This report follows a series of changes to a 68-residue minibinder aimed at methylated-DNA--[protein]-cysteine S-methyltransferase from Chloroflexota, a member of a family that repairs alkylated DNA. Every structure and every outcome below is computed, not measured, so each statement about binding is a prediction.

Target sequence: MKFCIIETALGWLGLVLSSAEEARDGGLGDLSDRLCRYARGEPVAFPDALDFAAATPFQRAVWQATQEIPYGQTRSYGWLAARVGKPRAARAVGQAMAANPWPIIVPCHRVISSNGRLGGYGGGLDMKERLLLLEGAIDG

Starting design: MKALRKLLRKLAASAGRAIFFFPDDGDPVVIDPAVFEAFGEEPPDEDSEEYQELARELRELMEEKRAQ

Predicted starting complex, target first:
Amino acid sequence: MKFCIIETALGWLGLVLSSAEEARDGGLGDLSDRLCRYARGEPVAFPDALDFAAATPFQRAVWQATQEIPYGQTRSYGWLAARVGKPRAARAVGQAMAANPWPIIVPCHRVISSNGRLGGYGGGLDMKERLLLLEGAIDG
Amino acid sequence: MKALRKLLRKLAASAGRAIFFFPDDGDPVVIDPAVFEAFGEEPPDEDSEEYQELARELRELMEEKRAQ
Repeated sequence: MKFCIIETALGWLGLVLSSAEEARDGGLGDLSDRLCRYARGEPVAFPDALDFAAATPFQRAVWQATQEIPYGQTRSYGWLAARVGKPRAARAVGQAMAANPWPIIVPCHRVISSNGRLGGYGGGLDMKERLLLLEGAIDG
Repeated sequence: MKALRKLLRKLAASAGRAIFFFPDDGDPVVIDPAVFEAFGEEPPDEDSEEYQELARELRELMEEKRAQ
């Protein structure tokens, strides 16, 4: 297990890697570089494998479906609830979004209310708005 | 770095990989609640000794990183 902090245009980010990921990634170089580029406004992809062993089946389904939302786009909580086969569970989707331990890689900031309001975000609504503006997903 | 190592051991046991924001690099550092939620716990009170020790350790790392 390794911990690193990186300074980016979005502020400081903390990264924790497992021992298996340390071996594959040679530390944090590739992911940290991609995060720095993303923070500067580049439409960077994050195809990183995530360990869902601690996630409930519902959390896993929600987070995996969230990864389908393209850079610069948004989807509603209702859309995501329907996408995971539980169309009446938009509130529970919001709870799963708040518990996301991999912001940016699982882009929960791209999930907003159907009326265009931001809803909630584990990193605070100021950060959610910053990410959406950065991606051009909403107008400043 | 005792508080930070304690947190890192919990994160390694649960997530495999985690990312958190530190959008404020003041003194003390304001810690993203998602850090604590990654190991299934409530954030400690910002006035608590545990929170303050972790925030101080993170600030020290930020200062060391900038000095490089």

The starting binder has three helices and one strand. The strand, Arg17 to Phe22, lies along the target, with backbone hydrogen bonds to target residues Trp12, Gly14, Val16, Pro101 and Trp102. Phe20, Phe21 and Phe22 of the binder cover a largely nonpolar surface that includes the target's Phe3, Leu13 and Ile104. Helix 1 places Leu4, Leu8 and Leu11 near the target's Met1, Phe3 and Val16. Helix 3 rests on the target's Phe3, Ile5 and Trp12, and its Arg66 forms a salt bridge with the target's Glu7.

## Trial 1: R66H

The change replaces Arg66, near the end of binder helix 3. Arg66 forms a salt bridge with the target's Glu7 and lies against the target's Trp12.

Once R66H is made, the binder is predicted to grip the target more loosely than the baseline does, so the baseline stays the starting design. The placement of His66 is too uncertain to list contacts. A likely reason is that histidine, shorter and often uncharged, is a poorer partner for Glu7.

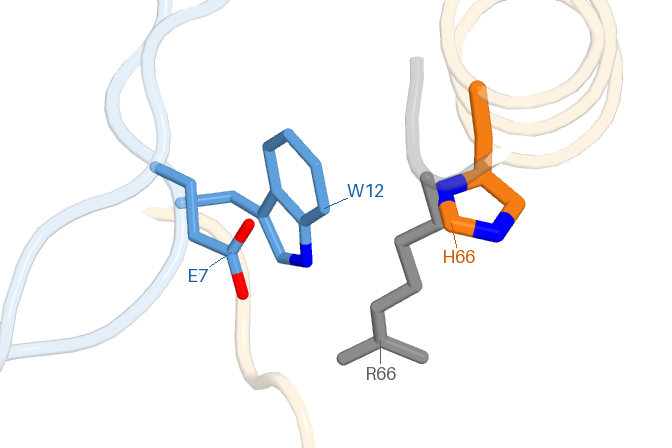
Close-up of R66H, with the old side chain in gray, the new one in orange and the target's Glu7 and Trp12 in blue. Each close-up shows one of several predicted models, with close polar atoms joined by dashes; the text follows the consensus of the predictions, so the two can differ.

## Trial 2: G16S and P23E

Two loop residues of the binder change together. Gly16, just before the strand, shares a backbone hydrogen bond with the target's Ser18. Pro23, just after the strand, makes only slight contact with the target's Met127.

The model says G16S with P23E greatly strengthens the interface, and the pair becomes the baseline. Ser16 shows no lasting contact, while Glu23 rests on the target's Leu125 and forms a salt bridge with its Arg130. The opposite charges plausibly help, but the trial does not separate the two changes.

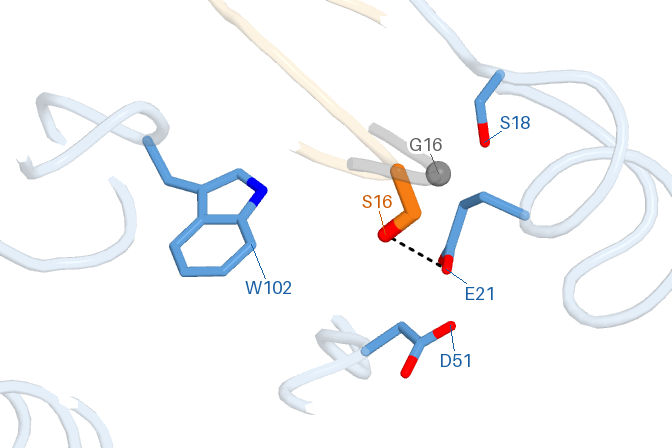
Close-up of G16S, with the target's Ser18, Glu21, Asp51 and Trp102.

## Trial 3: L61V

Leu61 sits on binder helix 3, where it makes light contact with the target's Phe3 and Ile5. Valine is also nonpolar, but shorter.

The L61V form of the binder is predicted to grip the target less tightly, and the baseline is unchanged. Val61 still rests on the target's Ile5, but contact with Phe3 is no longer seen. The shorter side chain probably covers less of this nonpolar patch.

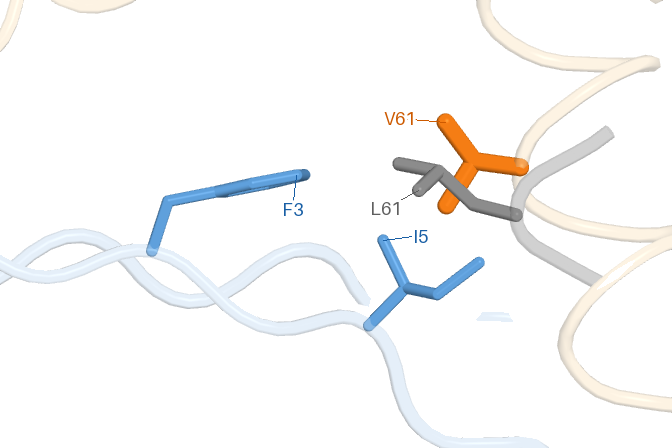
Close-up of L61V, with the target's Phe3 and Ile5.

## Trial 4: I31A

Ile31 lies in the long binder loop that follows the strand. It has no lasting contact with the target, and the change trims it to alanine.

Once I31A is made, the binder is predicted to grip the target far more loosely than the baseline does, so the change is not kept. Ala31 touches nothing on the target either. The difference appears nearby, where binder residue Glu23 loses both Leu125 and its salt bridge with Arg130. Ile31 may help hold the loop in shape, though the contacts cannot prove it.

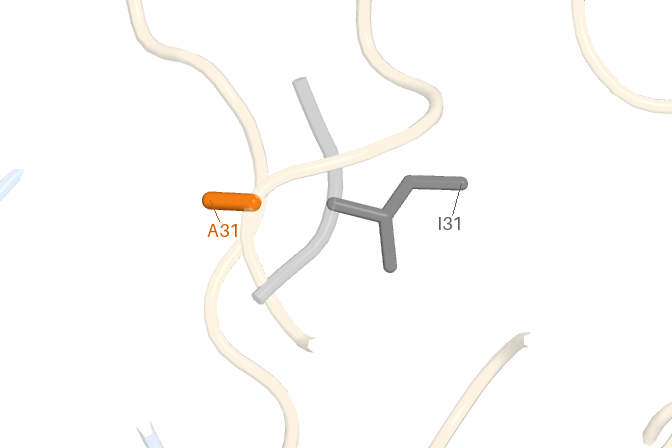
Close-up of I31A, where no target residue is close enough to be drawn.

## Trial 5: S16P and F21Y

Ser16, in the loop before the strand, has no lasting target contact. Phe21, within the strand, lies against the target's Leu13, Pro103, Ile104 and Met127. The changes bring in a rigid proline and a tyrosine, which is phenylalanine plus a hydroxyl.

The model says S16P with F21Y greatly weakens the interface, and the baseline stays. The predicted placement is too uncertain to read new contacts. The added hydroxyl may suit these mostly nonpolar neighbors poorly, but the proline could equally be at fault.

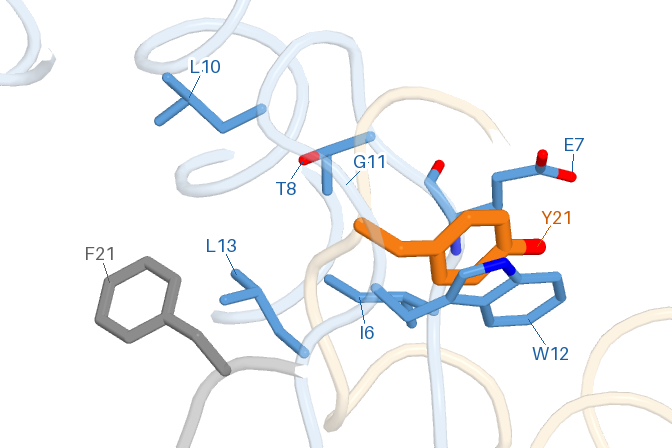
Close-up of F21Y, laid onto the earlier design's pose, with target residues from Ile6 to Leu13.

## Trial 6: R17L and E37T

Arg17 opens the binder strand. In the baseline it has only slight contact with the target's Val16 and Pro101, and the salt bridges it makes in the starting design are absent. Glu37, on binder helix 2, has no lasting contact.

The form of the binder with R17L and E37T is predicted to grip the target much more tightly, and it becomes the baseline. Leu17 rests on the target's Leu17 and Trp102, and its backbone hydrogen-bonds to Trp102. The Thr37 side chain hydrogen-bonds to the backbone of the target's Ala98 and also meets Tyr121. Leucine plausibly suits its nonpolar neighbors, but the two changes' shares are unknown.

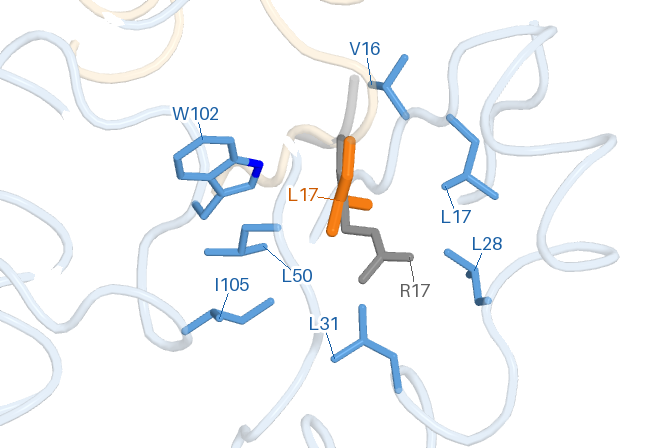
Close-up of R17L, with target residues including Val16, Leu17, Leu28 and Trp102.

## Trial 7: A12L and P43E

Ala12, on binder helix 1, touches the target's Met1 and Ser18. Pro43, in a binder loop, rests on the target's Tyr121.

Once A12L and P43E are made, the binder is predicted to grip the target more loosely than the baseline does, and neither change is kept. Leu12 reaches Met1, Val16, Leu17 and Ser18 of the target, a wider contact than before. Glu43 has no lasting contact, and Tyr121 also loses binder residue Pro33. The lost cover on Tyr121 may outweigh the gain at position 12, though this pair alone cannot show it.

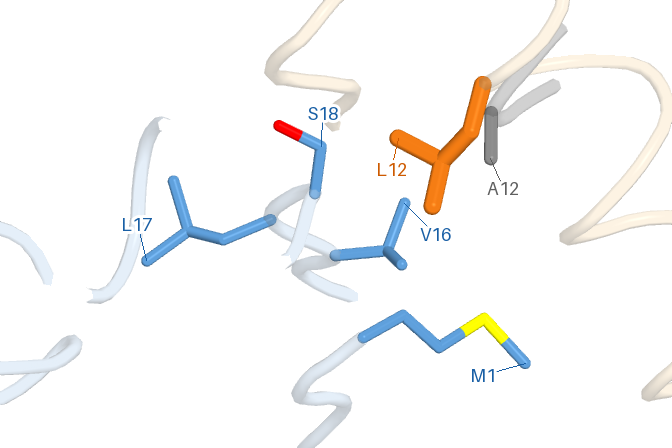
Close-up of A12L, with the target's Met1, Val16, Leu17 and Ser18.

## Trial 8: R9L and A15K

Arg9, on binder helix 1, has slight contact with the target's Met1. Ala15, in the loop that follows, lies against the target's Pro101 and Trp102.

The model says R9L with A15K weakens the interface, and the baseline stays. Leu9 touches Met1 no more firmly than Arg9 did. Lys15 keeps Pro101 but loses Trp102, and contacts around Tyr121 also fall away. A charged lysine may fit poorly beside these nonpolar residues, although R9L is not ruled out as a cause.

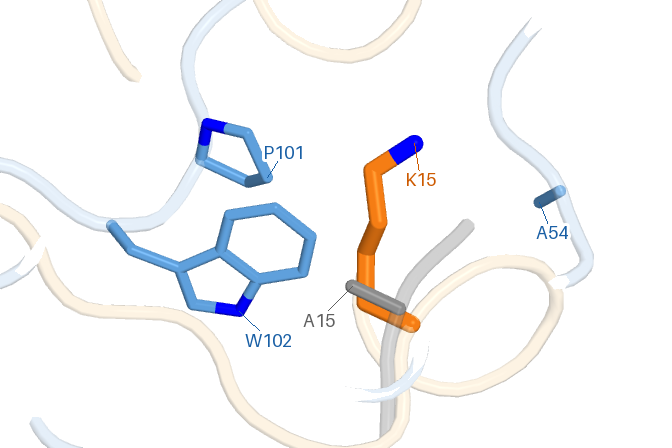
Close-up of A15K, with the target's Ala54, Pro101 and Trp102.

## Trial 9: E23L and E42F

Glu23 follows the binder strand, resting on the target's Leu125 and forming a salt bridge with Arg130. Glu42, in a later loop, has slight contact with the target's Tyr121.

The form of the binder with E23L and E42F is predicted to grip the target about as tightly, so the baseline is kept. Leu23 lies against both Leu125 and Arg130, while Phe42 has no lasting contact. Nonpolar contact with Leu125 may make up for the lost salt bridge.

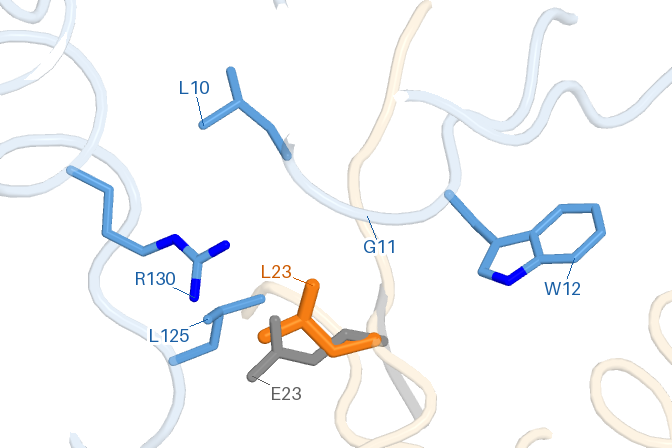
Close-up of E23L, with the target's Leu10, Gly11, Trp12, Leu125 and Arg130.

## Trial 10: F22A

Phe22 sits at the end of the binder strand. Its ring covers the target's Ile5, Trp12 and Leu13, and its backbone pairs with Trp12. Alanine removes the ring.

Once F22A is made, the binder is predicted to grip the target more loosely than the baseline does, and the change is dropped. Ala22 keeps the backbone hydrogen bond but none of the side-chain contacts. The small methyl group probably leaves this nonpolar surface exposed.

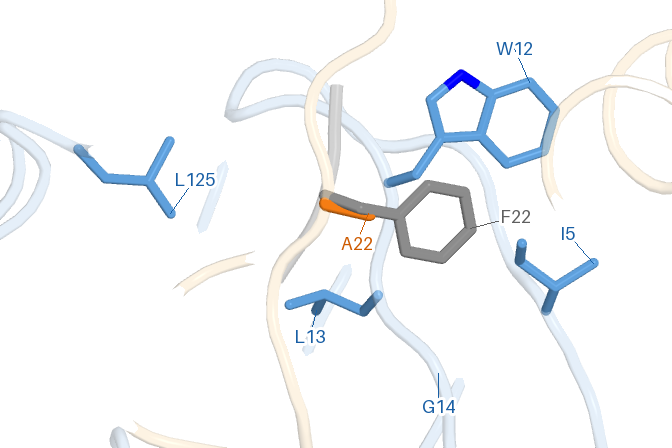
Close-up of F22A, with the target's Ile5, Trp12, Leu13, Gly14 and Leu125.

## Trial 11: I19L and F20L

Both residues lie in the middle of the binder strand. Ile19 rests on the target's Leu15, Pro103 and Ile105 and pairs with the backbone of Pro101. Phe20 rests on the target's Phe3 and Gly14 and pairs with the backbone of Gly14.

The model says I19L with F20L greatly weakens the interface, and the baseline stays. The predicted placement is too uncertain to give new contacts. Losing the aromatic ring beside Phe3 may matter, but the two changes cannot be told apart.

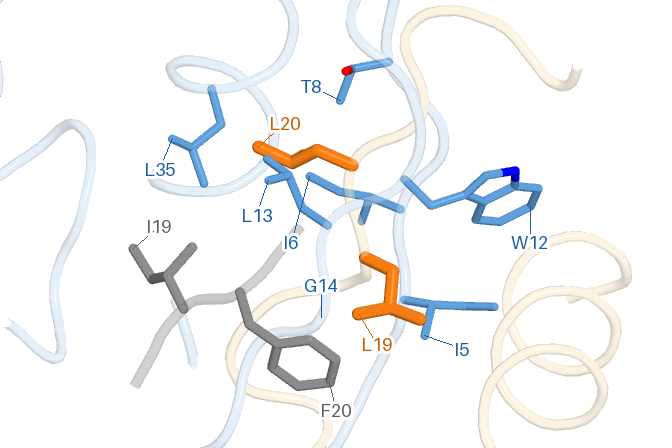
Close-up of F20L and I19L, laid onto the earlier design's pose, with target residues including Ile5, Trp12, Leu13 and Gly14.

## Trial 12: A15Q and E46F

Ala15, in the loop before the strand, touches the target's Pro101 and Trp102. Glu46, in a loop farther along the binder, has slight contact with the target's Gly124.

The form of the binder with A15Q and E46F is predicted to grip the target much less tightly, so neither change is kept. Gln15 holds on to Pro101 and Trp102, and its backbone gains a hydrogen bond to Ser18. Phe46 has no lasting contact. A few helix 1 contacts disappear, but the contacts do not explain so large a drop.

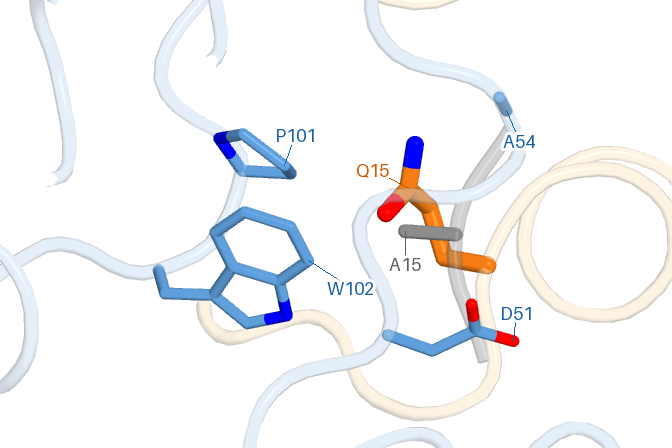
Close-up of A15Q, with the target's Asp51, Ala54, Pro101 and Trp102.

## Trial 13: F21M

Phe21, in the binder strand, lies against the target's Leu13, Pro103, Ile104, Met127 and Leu131. Methionine is nonpolar too, but flexible and without a ring.

Once F21M is made, the binder is predicted to grip the target about as tightly as the baseline does, so the baseline is kept. Met21 retains Leu13, Pro103 and Met127. Its nonpolar character probably suits these neighbors nearly as well as the ring does.

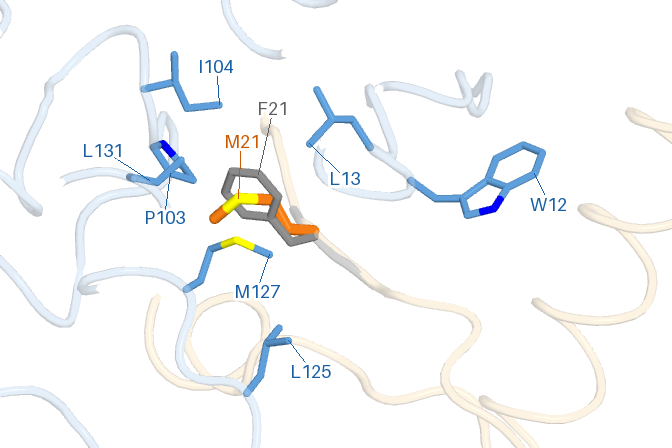
Close-up of F21M, with target residues including Leu13, Pro103, Ile104, Met127 and Leu131.

## Trial 14: D32V and R66E

Asp32, in the long binder loop, touches the target's Leu125. Arg66, on helix 3, keeps its salt bridge with the target's Glu7 and its contact with Trp12. The second change reverses the charge there.

The model says D32V with R66E greatly weakens the interface, and the baseline stays. Val32 has no lasting contact. Glu66 still lies against Trp12, but now sits near Glu7, and the two negative charges probably repel. The share owed to D32V is unknown.

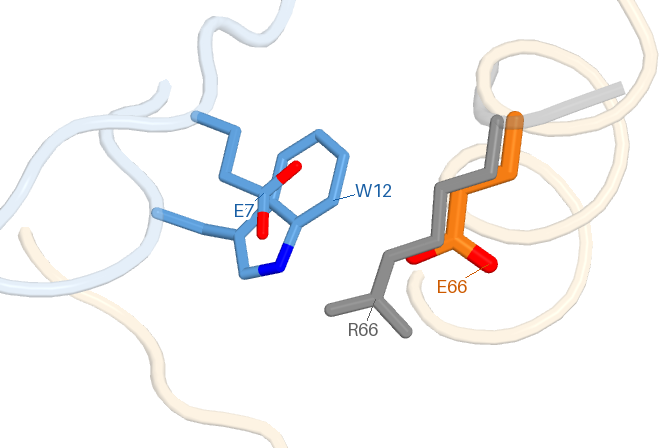
Close-up of R66E, with the target's Glu7 and Trp12.

## Trial 15: A18V and E23P

Ala18, in the binder strand, pairs with the backbone of the target's Val16 and touches its side chain. Glu23 holds the target's Leu125 and Arg130. The second change restores the proline of the starting design.

The form of the binder with A18V and E23P is predicted to grip the target much less tightly, and the baseline is unchanged. Val18 keeps the backbone pairing, while Pro23 has only slight contact with Met127. Losing the salt bridge may contribute, but A18V is not cleared.

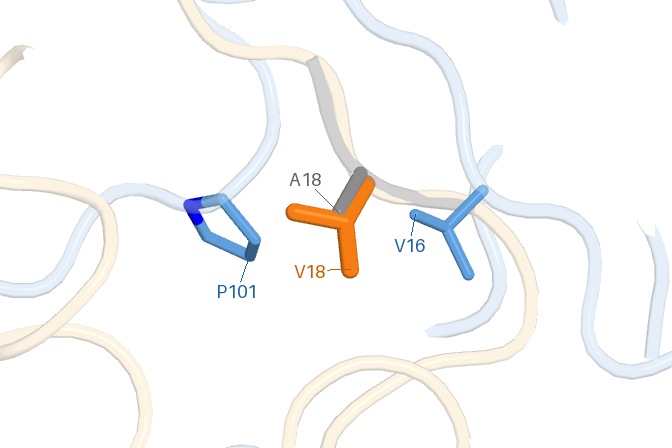
Close-up of A18V, with the target's Val16 and Pro101.

## Trial 16: A12L

This change returns to Ala12 on binder helix 1, now with Pro43 left in place. Ala12 touches the target's Met1 and Ser18.

Once A12L is made, the binder is predicted to grip the target more tightly than the baseline does, and it becomes the baseline. Leu12 again reaches Met1, Val16, Leu17 and Ser18, and Ser16 gains a hydrogen bond to the target's Glu21. The larger nonpolar side chain probably covers more of the surface. Set beside Trial 7, the result points to P43E as the harmful half of that pair.

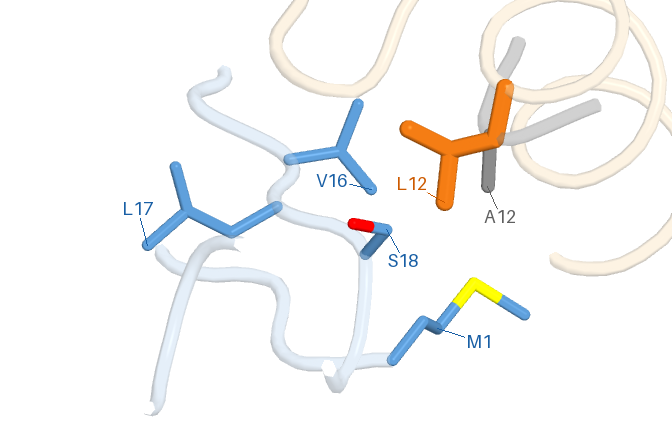
Close-up of A12L, with the target's Met1, Val16, Leu17 and Ser18.

## The best design

The best design of the series carries G16S, P23E, R17L, E37T and A12L, and is predicted to bind far more tightly than the starting design.

Final design: MKALRKLLRKLLASASLAIFFFEDDGDPVVIDPAVFTAFGEEPPDEDSEEYQELARELRELMEEKRAQ

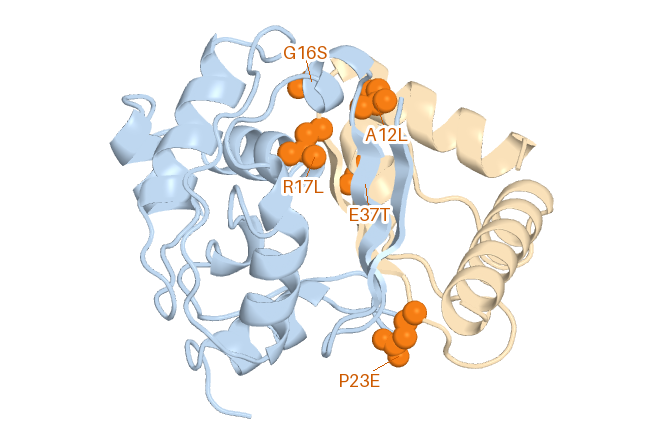
The whole final complex, with the target in pale blue, the binder in pale orange and the side chains that differ from the start as orange spheres.

## What this target wants from a binder

The predictions favor a binder strand, residues 17 to 22, that pairs with the target's backbone and turns nonpolar side chains toward it. Position 22 needs a large one, since alanine keeps the pairing yet loses ground. Position 21 accepts phenylalanine or methionine, while tyrosine is doubtful, having been tried only beside S16P. Isoleucine at 19 and phenylalanine at 20 are best kept, though they were changed only together.

On the helices, leucine suits position 12, near the target's Met1 and Val16, and leucine is favored over valine at 61. Position 66 calls for arginine facing the target's Glu7, as both histidine and glutamate fare worse, the latter alongside D32V. Leucine at 17 and threonine at 37 are favored as a pair.

In the loops, position 23 should meet the target's Leu125, through either glutamate or leucine. Proline at 43, against Tyr121, is favored over glutamate. Alanine at 15 is the safer choice, though both replacements came with another change. Ile31 deserves keeping even though it never touches the target. What to avoid, on these predictions, is negative charge near Glu7, trimmed side chains on the nonpolar surface, and the assumption that a residue without contacts is free to change.